Design review of a nanobody against pyrimidine/purine nucleoside phosphorylase

The target was pyrimidine/purine nucleoside phosphorylase from Pelobacter propionicus.

Target sequence: MSEFSNVTVIKKANIYFEGKVASHTVLFPDGTKKTLGIMQAGDYEFSTANAEVMEILSGTLEWQMKGECCWKTIGAGESFQIPADSVFLMKVPAVADYCCSYIQ

Starting nanobody, numbered sequentially along the chain: EVQLVESGGGLVQPGGSLRLSCAASGFIFSFFDLSWVRQAPGKGLEWIGRIYASGTTDYNPSLKSLVTISRDNSKNTLYLQMNSLRAEDTATYYCAREIQTPGGPKLIWGQGTTVTVSS

Computed backbone of the complex, before any changes:
């Protein structure tokens, strides 16, 4: 079971996709941040500003970069990387949670 | 190196019309929804409307009859047409790139262009 210690959690949740996704920002002492989020079942189109690593904490889902031919399956304990300024798609058949990290 | 640069602001008489432009660079323009917002002196931000990547528009109901948002993906340019301008339309106008990230919604906006409606 993984955990974050000695962090600041921003109390106000980020709420998007009509309430189907909610997340909290976590600030680390070294000045970096991560996002802990929960997605309800649904199909999503996400974008990035910065490059990100998305780790799936629970659930199984499919994802792909917009414009690619084939969906990839990903489950708990696995992660994938998305480039900056990109669009990716997710098919989430049941509630899943994730941790998003940002690449400099 | 994502940039949004607004232009076309200036002094206009009441009842006049003005078209603002927003030149975009550093991203695939056709993939993203875009918005106009404004801020009158001493006031908070007011959302004007959004144009989706598909070209569909969504407007602030109080401004819908006065504004038209369009985009030209071949020129990476967003437009705001404003008609029947009044003194209360005096504001700094910003274009913005709206994105939904895994970390939440994010608005990236430009430096703004100022419109003054005065005789």
């Amino acid at each position: 079971m993984s955990e974050f210690s000695n962090v600041t959690v921003i109390k106000k949740a980020n709420i998007y996709f009509e309430g189907k996704v909610a997340s909290h920002t976590v600030l680390f002492p070294d000045g970096t941040k991560k996002t802990l989020g929960i997605m309800q079942a649904g199909d999503y189109e996400f974008s990035t500003a910065n490059a990100e690593v998305m780790e799936i904490l629970s659930g199984t889902l499919e994802w792909q970069m917009k414009g690619e031919c084939c969906w990839k399956t990903i489950g708990a304990g696995e992660s994938f990387q998305i480039p900056a300024d990109s669009v990716f798609l997710m098919k989430v058949p049941a509630v899943a949670d994730y941790c998003c990290s940002y690449i400099q | 190196e994502v940039q949004l640069v607004e232009s076309g602001g200036g002094l206009v008489q009441p009842g006049g019309s003005l078209r603002l432009s927003c030149a975009a660079s550093g991203f695939i323009f056709s993939f993203f929804d875009l918005s106009w917002v404004r801020q009158a002196p001493g006031k908070g931000l007011e959302w004007i409307g959004r144009i989706y990547a598909s070209g569909t528009t969504d407007y602030n109901p109080s401004l819908k009859s006065l504004v038209t948002i369009s985009r030209d993906n071949s020129k990476n340019t967003l437009y705001l047409q404003m008609n029947s301008l009044r003194a209360e339309d005096t504001a700094t106008y910003y274009c913005a790139r709206e994105i939904q990230t895994p970390g939440g919604p994010k608005l990236i906006w430009g430096q703004g262009t100022t419109v003054t409606v005065s005789s």

Nothing was measured experimentally; all structures and binding effects here are computational predictions.

When T101S was introduced into the binder's CDR3, predicted binding became much tighter. The threonine had only grazed target Y16, F46, S47 and E52. Serine made a backbone hydrogen bond to target Y16, paired backbone to backbone with S47 and hydrogen-bonded to E52. Nearby packing shifted too, with binder F32 gaining target D85 and S86. Shedding the methyl while keeping the hydroxyl probably let the loop settle against the target strand. This mutant became the current lead.

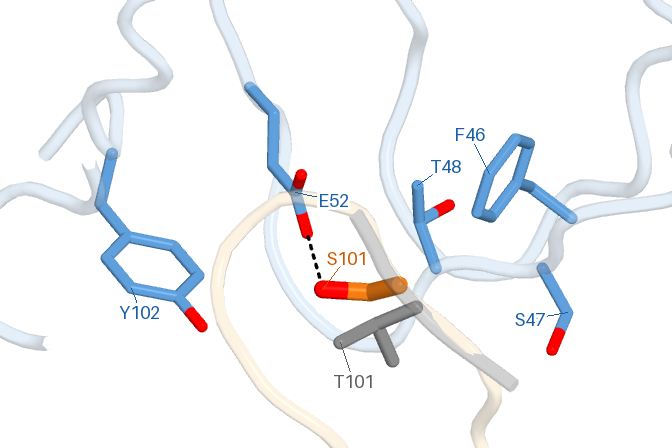
T101S, with the old side chain in gray, the new one in orange and target F46, S47, T48, E52 and Y102 in blue. Throughout, dashed lines are the polar contacts of just the one model drawn; the discussion ignores those that don't recur across predictions.

There was reason to expect that F31S, F32K, I99Q and G104K together made binding much weaker. In the current lead, binder F31 had rested on target K66, F32 on target S47 and D85 through V87, and I99 on target T48 and A49. The mutant could not be placed reliably, so lost hydrophobic packing was only a plausible explanation. The edits were dropped.

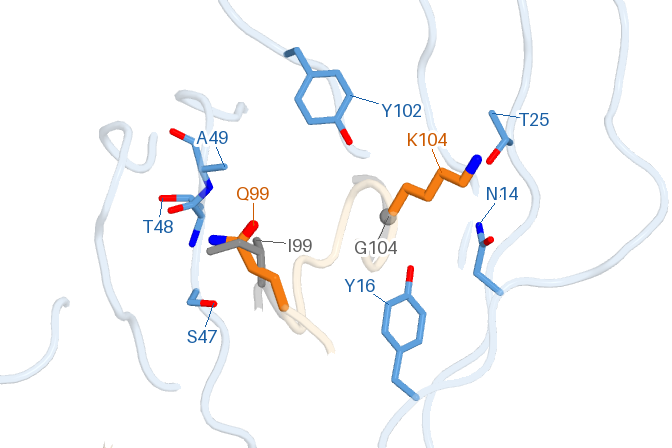
G104K and I99Q, with target residues including Y16, T48 and A49.

In the mutant carrying F31L, A53G and I108A, the modelled bond with the target was weaker than in the current lead. Leucine only brushed target K66, where phenylalanine had packed and made a backbone hydrogen bond. The other edits removed faint contacts with target K66 and A49. Binder S101 also lost its backbone pairing with target S47, suggesting that trimming the periphery had loosened the centre. None was kept.

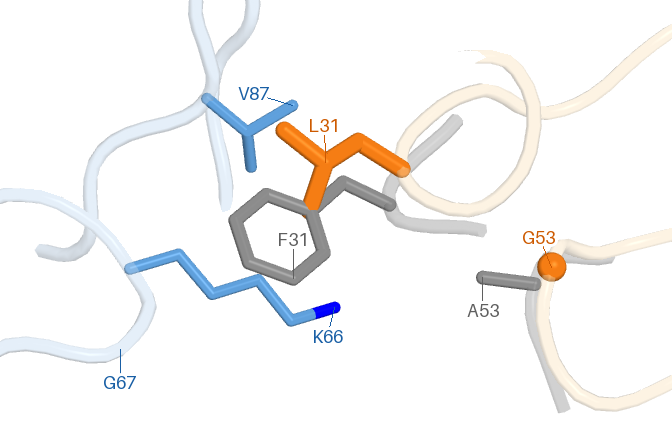
F31L and A53G beside target K66, G67 and V87.

F31H, P102M and G103F in the binder strengthened predicted binding. H31 kept the contacts with target K66 and added V87. M102 retained proline's packing against target F46, M54, F88, Y98 and C100 and also reached M90, as suits a long, flexible side chain in a hydrophobic pocket. F103 exchanged glycine's backbone hydrogen bonds for broad packing on target K33 through T35, E52 and C100 through Y102. The added burial probably helped, though no edit was isolated. This mutant became the current lead.

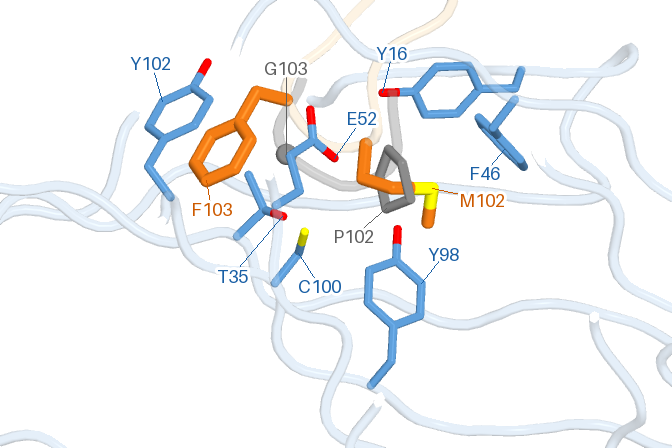
P102M and G103F among target residues including T35, F46, C100 and Y102.

Basically, A53Q, I99S and G104Y pushed computed binding far downward, and they were discarded. Binder A53 had scarcely met target K66, I99 had leaned on target T48, and G104 had made a backbone hydrogen bond to target Y16. No dependable binding geometry emerged to show what replaced these contacts, although tyrosine may have been hard to accommodate in place of glycine.

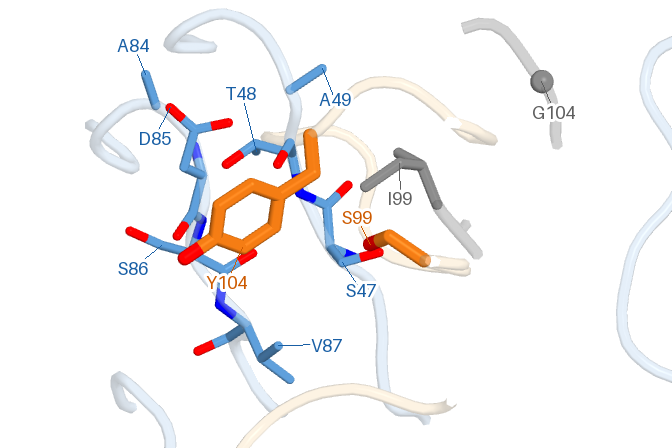
G104Y and I99S laid onto the earlier design's pose, with target residues including T48, A49 and D85.

With R97L, F103V, G104D and P105L introduced, the prediction was much looser binding. Binder position 97 lost its salt bridge to target D85, and valine at 103 no longer reached target K34 or T35. Binder H31 also let go of target K66. L105 stayed on target Y16, while D104 gave up the hydrogen bond there for one to target Y102 and a salt bridge with K33. These gains apparently fell short of the losses, and the current lead stood.

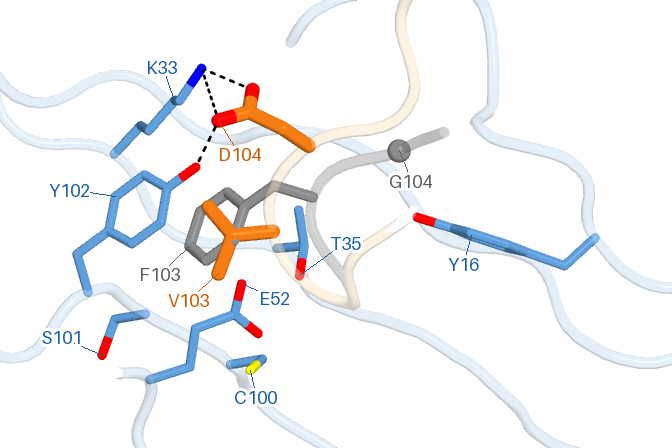
F103V and G104D near target Y16, K33, T35 and Y102.

There was reason to expect much weaker binding from I99T, M102W and I108V. Tryptophan kept methionine's pocket contacts and even reached target F80. However, T99 only skimmed target T48, V108 had no lasting contact, and binder S101 and H31 lost backbone hydrogen bonds to target Y16 and K66, respectively. The large ring may have filled the pocket at its neighbours' expense. The mutant was set aside.

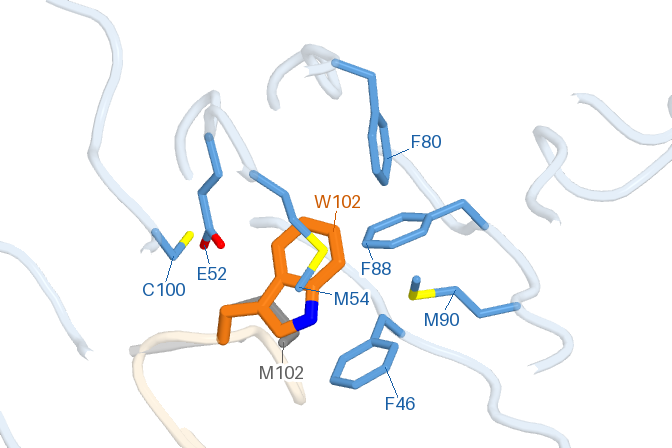
M102W among target residues including F46, M54, F80 and M90.

In the F103R mutant, the predicted bond with the target was far weaker than in the current lead, and no trustworthy pose was found. Phenylalanine had covered a patch that included target K33 and K34. Arginine removed the aromatic ring and may have brought positive charge too near those lysines, despite the presence of target E52. Phenylalanine was retained.

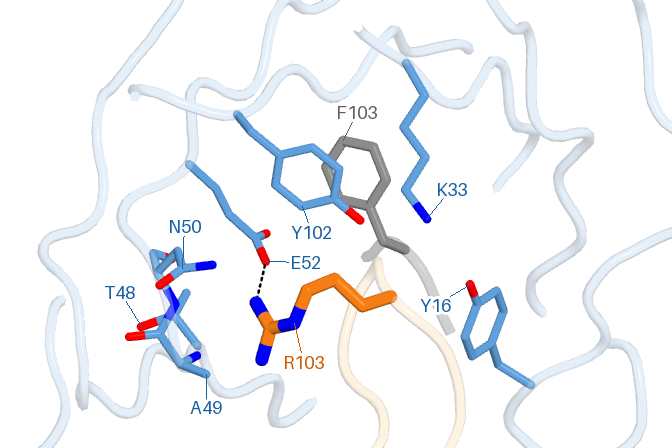
F103R with target residues including K33, E52 and Y102.

S101G and G104N in the binder's CDR3 sharply weakened modelled binding and were not kept. Both original residues had made backbone hydrogen bonds to target Y16, and the serine had also held target S47 and E52. The mutant's placement was too uncertain to read new contacts, but shifting glycine's flexibility along the loop could have upset its shape.

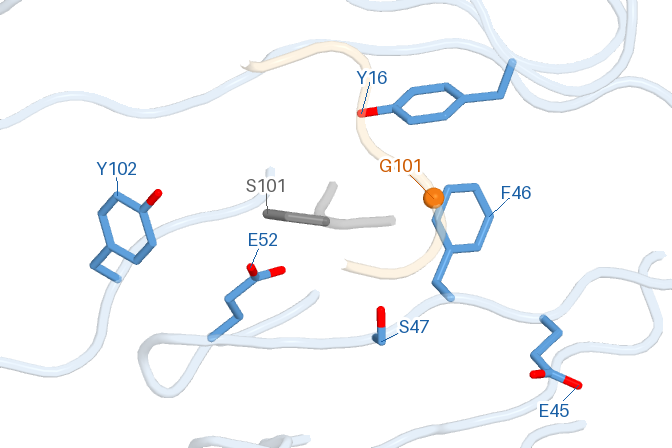
S101G laid onto the earlier design's pose, near target Y16, S47 and E52.

Taken together, F32W, I99V, Q100L and K106S pushed predicted binding upward. W32 kept the packing on target D85 through V87 and added S47, while V99 lay against target A49 as well as T48. L100 preserved glutamine's backbone bonds to target S47 and extended its packing from target Y16 and F46 to F17, an aromatic surface that plausibly suited leucine. S106 gave up only glancing contacts. The credit could not be divided, and all were carried into the current lead.

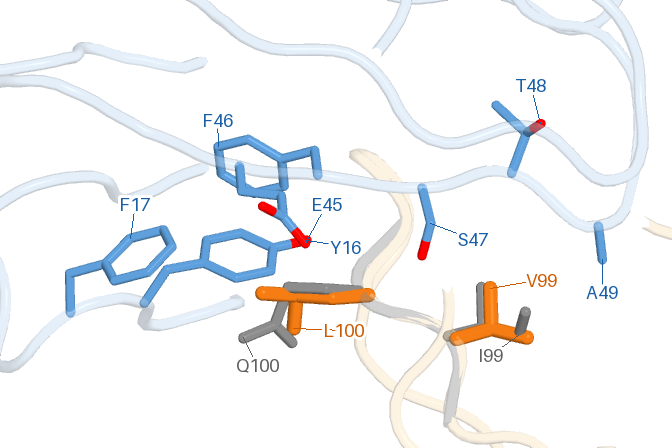
Q100L and I99V beside target Y16, F17, F46, T48 and A49.

When L100V, S101D and G104A were introduced, computed binding became much looser. D101 kept serine's backbone bonds and gained a hydrogen bond to target Y102, but it put a negative charge beside target E52, formerly a hydrogen-bond partner. V100 fell short of target F46, and A104 traded the bond to target Y16 for packing on N14. Charge repulsion was a likely contributor, and the edits were dropped.

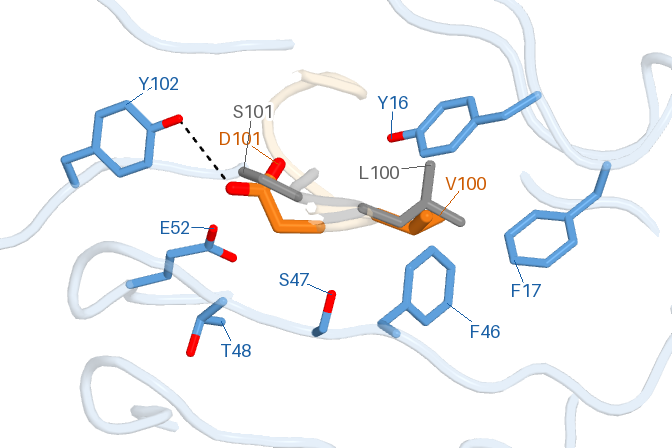
L100V and S101D with target residues including F46, S47 and E52.

There was reason to expect that H31D, E98N, L100I and M102L made binding weaker. Contacts at binder positions 31 and 98 were unchanged, but I100 lost target F17 and L102 lost target M90. Binder D33 also came near the like-charged target E45. Similarly hydrophobic side chains thus seemed to differ in useful reach. The current lead remained.

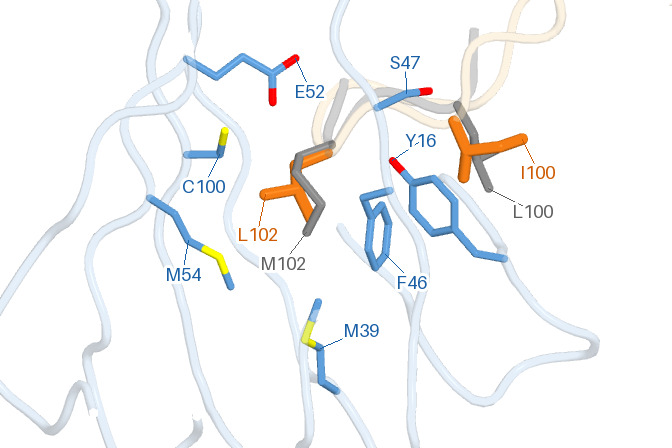
M102L and L100I near target Y16, F46, M54 and C100.

In the G104Q mutant, the modelled bond with the target was much weaker than in the current lead. Glutamine merely brushed target Y16, where glycine had made a backbone hydrogen bond. The disturbance spread: despite some new contacts, binder L100 lost target F46, and M102 lost target C100 and its hydrogen bond to T35. The loop probably needed a backbone shape that glycine adopts most easily, and glycine stayed.

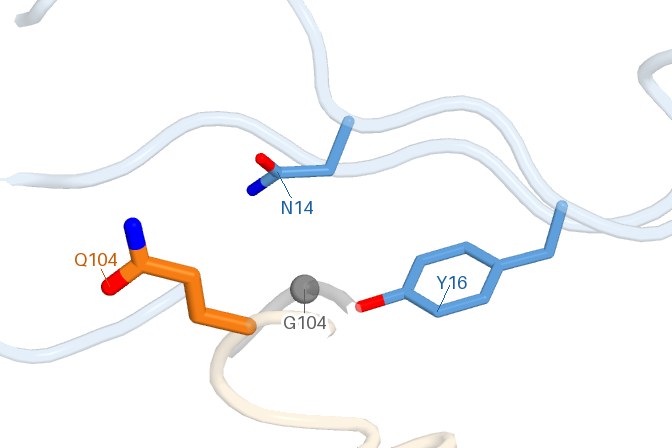
G104Q beside target N14 and Y16.

L34F in the binder's CDR1 and E98H in its CDR3 strengthened predicted binding. Position 34 had no lasting target contact before or after, and position 98 only grazed target S47 either way. Binder H31 even lost its backbone hydrogen bond to target K66. The contacts did not explain the gain, though better internal support of the loops was one possibility. This mutant became the current lead.

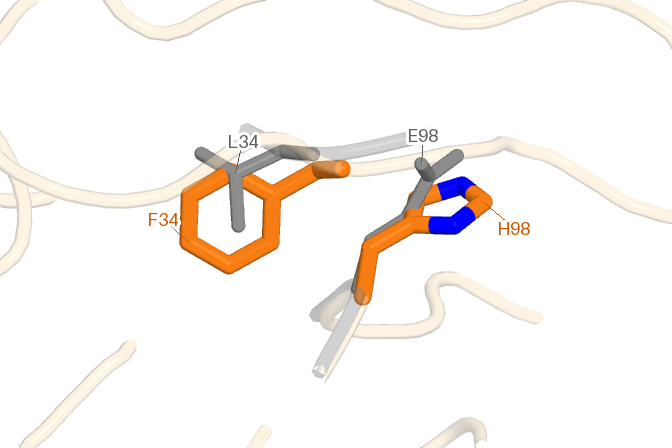
E98H and L34F, with no target residue close enough to be drawn.

Basically, L100F, S101G, F103L and I108L drove computed binding steeply downward. F100 kept leucine's contacts, but G101 lost the backbone pairing with target S47 and the hydrogen bond to E52. L103 replaced packing on target K33 with a backbone hydrogen bond, and L108 lost a faint touch on target A49. Removing the serine was a plausible cause, though not an isolated one. The edits were discarded.

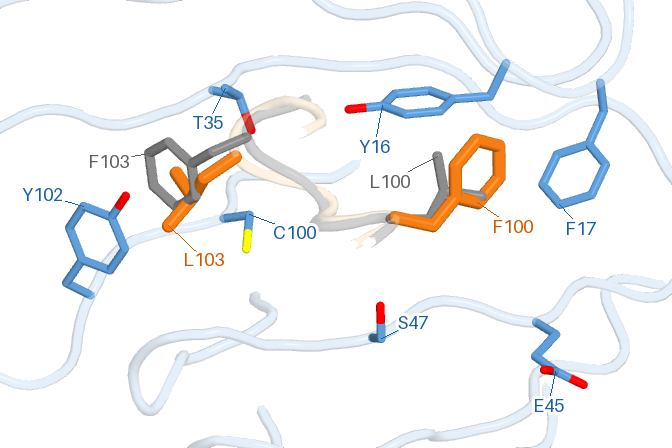
F103L and L100F with target residues including Y16, F17, T35 and Y102.

Introducing H31D, L100Y, M102K and F103L gave much looser predicted binding. D31 packed as histidine had, but Y100 came off target Y16, F17 and F46, and L103 held only target T35 and Y102. K102 lost target F88 and M90 and formed a salt bridge with E52, while binder S101 lost its bonds to target E52 and S47. A charge in the hydrophobic pocket may have cost more than the bridge returned. None was carried forward.

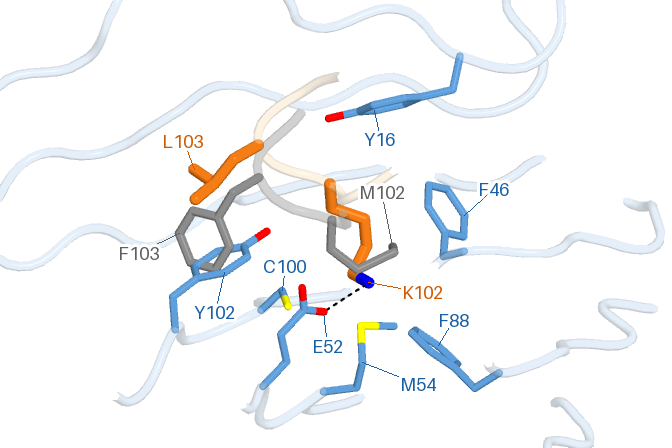
M102K and F103L among target residues including F46, E52, F88 and Y102.

There was reason to expect weaker binding from S101G with F103H. Glycine again lost serine's bonds to target S47 and E52, and binder M102 lost its backbone bond to target E52 as well. Histidine kept phenylalanine's packing except on target K33. The thinner hydrogen-bond network seemed the likelier cause, and the current lead was unchanged.

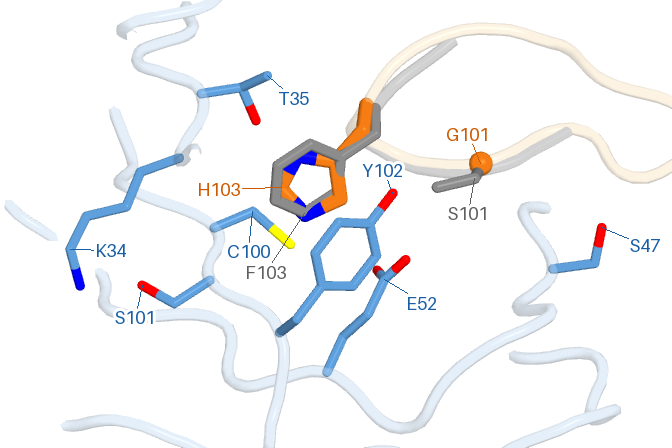
F103H and S101G near target T35, S47, E52 and Y102.

The best design overall combined F31H, F32W, L34F, E98H, I99V, Q100L, T101S, P102M and G103F. It was predicted to bind far better than the start, with a confidently modelled interface.

Final sequence: EVQLVESGGGLVQPGGSLRLSCAASGFIFSHWDFSWVRQAPGKGLEWIGRIYASGTTDYNPSLKSLVTISRDNSKNTLYLQMNSLRAEDTATYYCARHVLSMFGPSLIWGQGTTVTVSS

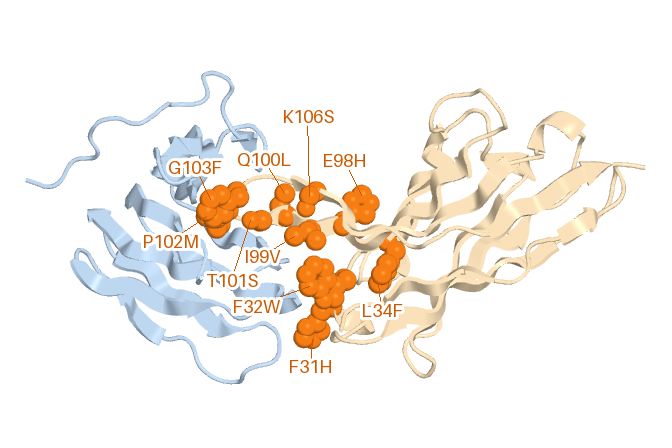
The whole final complex, with the target in pale blue, the binder in pale orange and side chains that differ from the start as orange spheres.

The predictions favored an interface carried by binder positions 100 to 104, with the backbone at 100 and 101 paired to target S47. Leucine suited 100, spanning target Y16, F17 and F46. Position 101 favored a small, neutral serine that could bond to target E52. Flexible, hydrophobic methionine at 102 reached target M90, phenylalanine at 103 covered the patch around target T35 and Y102, and every mutant that replaced glycine at 104 fared far worse. Single edits supported the choices at 101, 103 and 104, while the rest were inferred from combinations.

Around that core, the favored design kept binder R97 paired with target D85, ring-bearing side chains at 31 and 32 against target V87, and a small hydrophobic residue at 99 on target T48 and A49. Binder F34 and H98 helped as a pair without any evident new contact. The predictions argued against threonine, glycine or an acid at 101, positive charge at 102 or 103, a bulky ring at 102 and any side chain at 104, and against gaining a new contact at the cost of the loop's pairing with the target strand.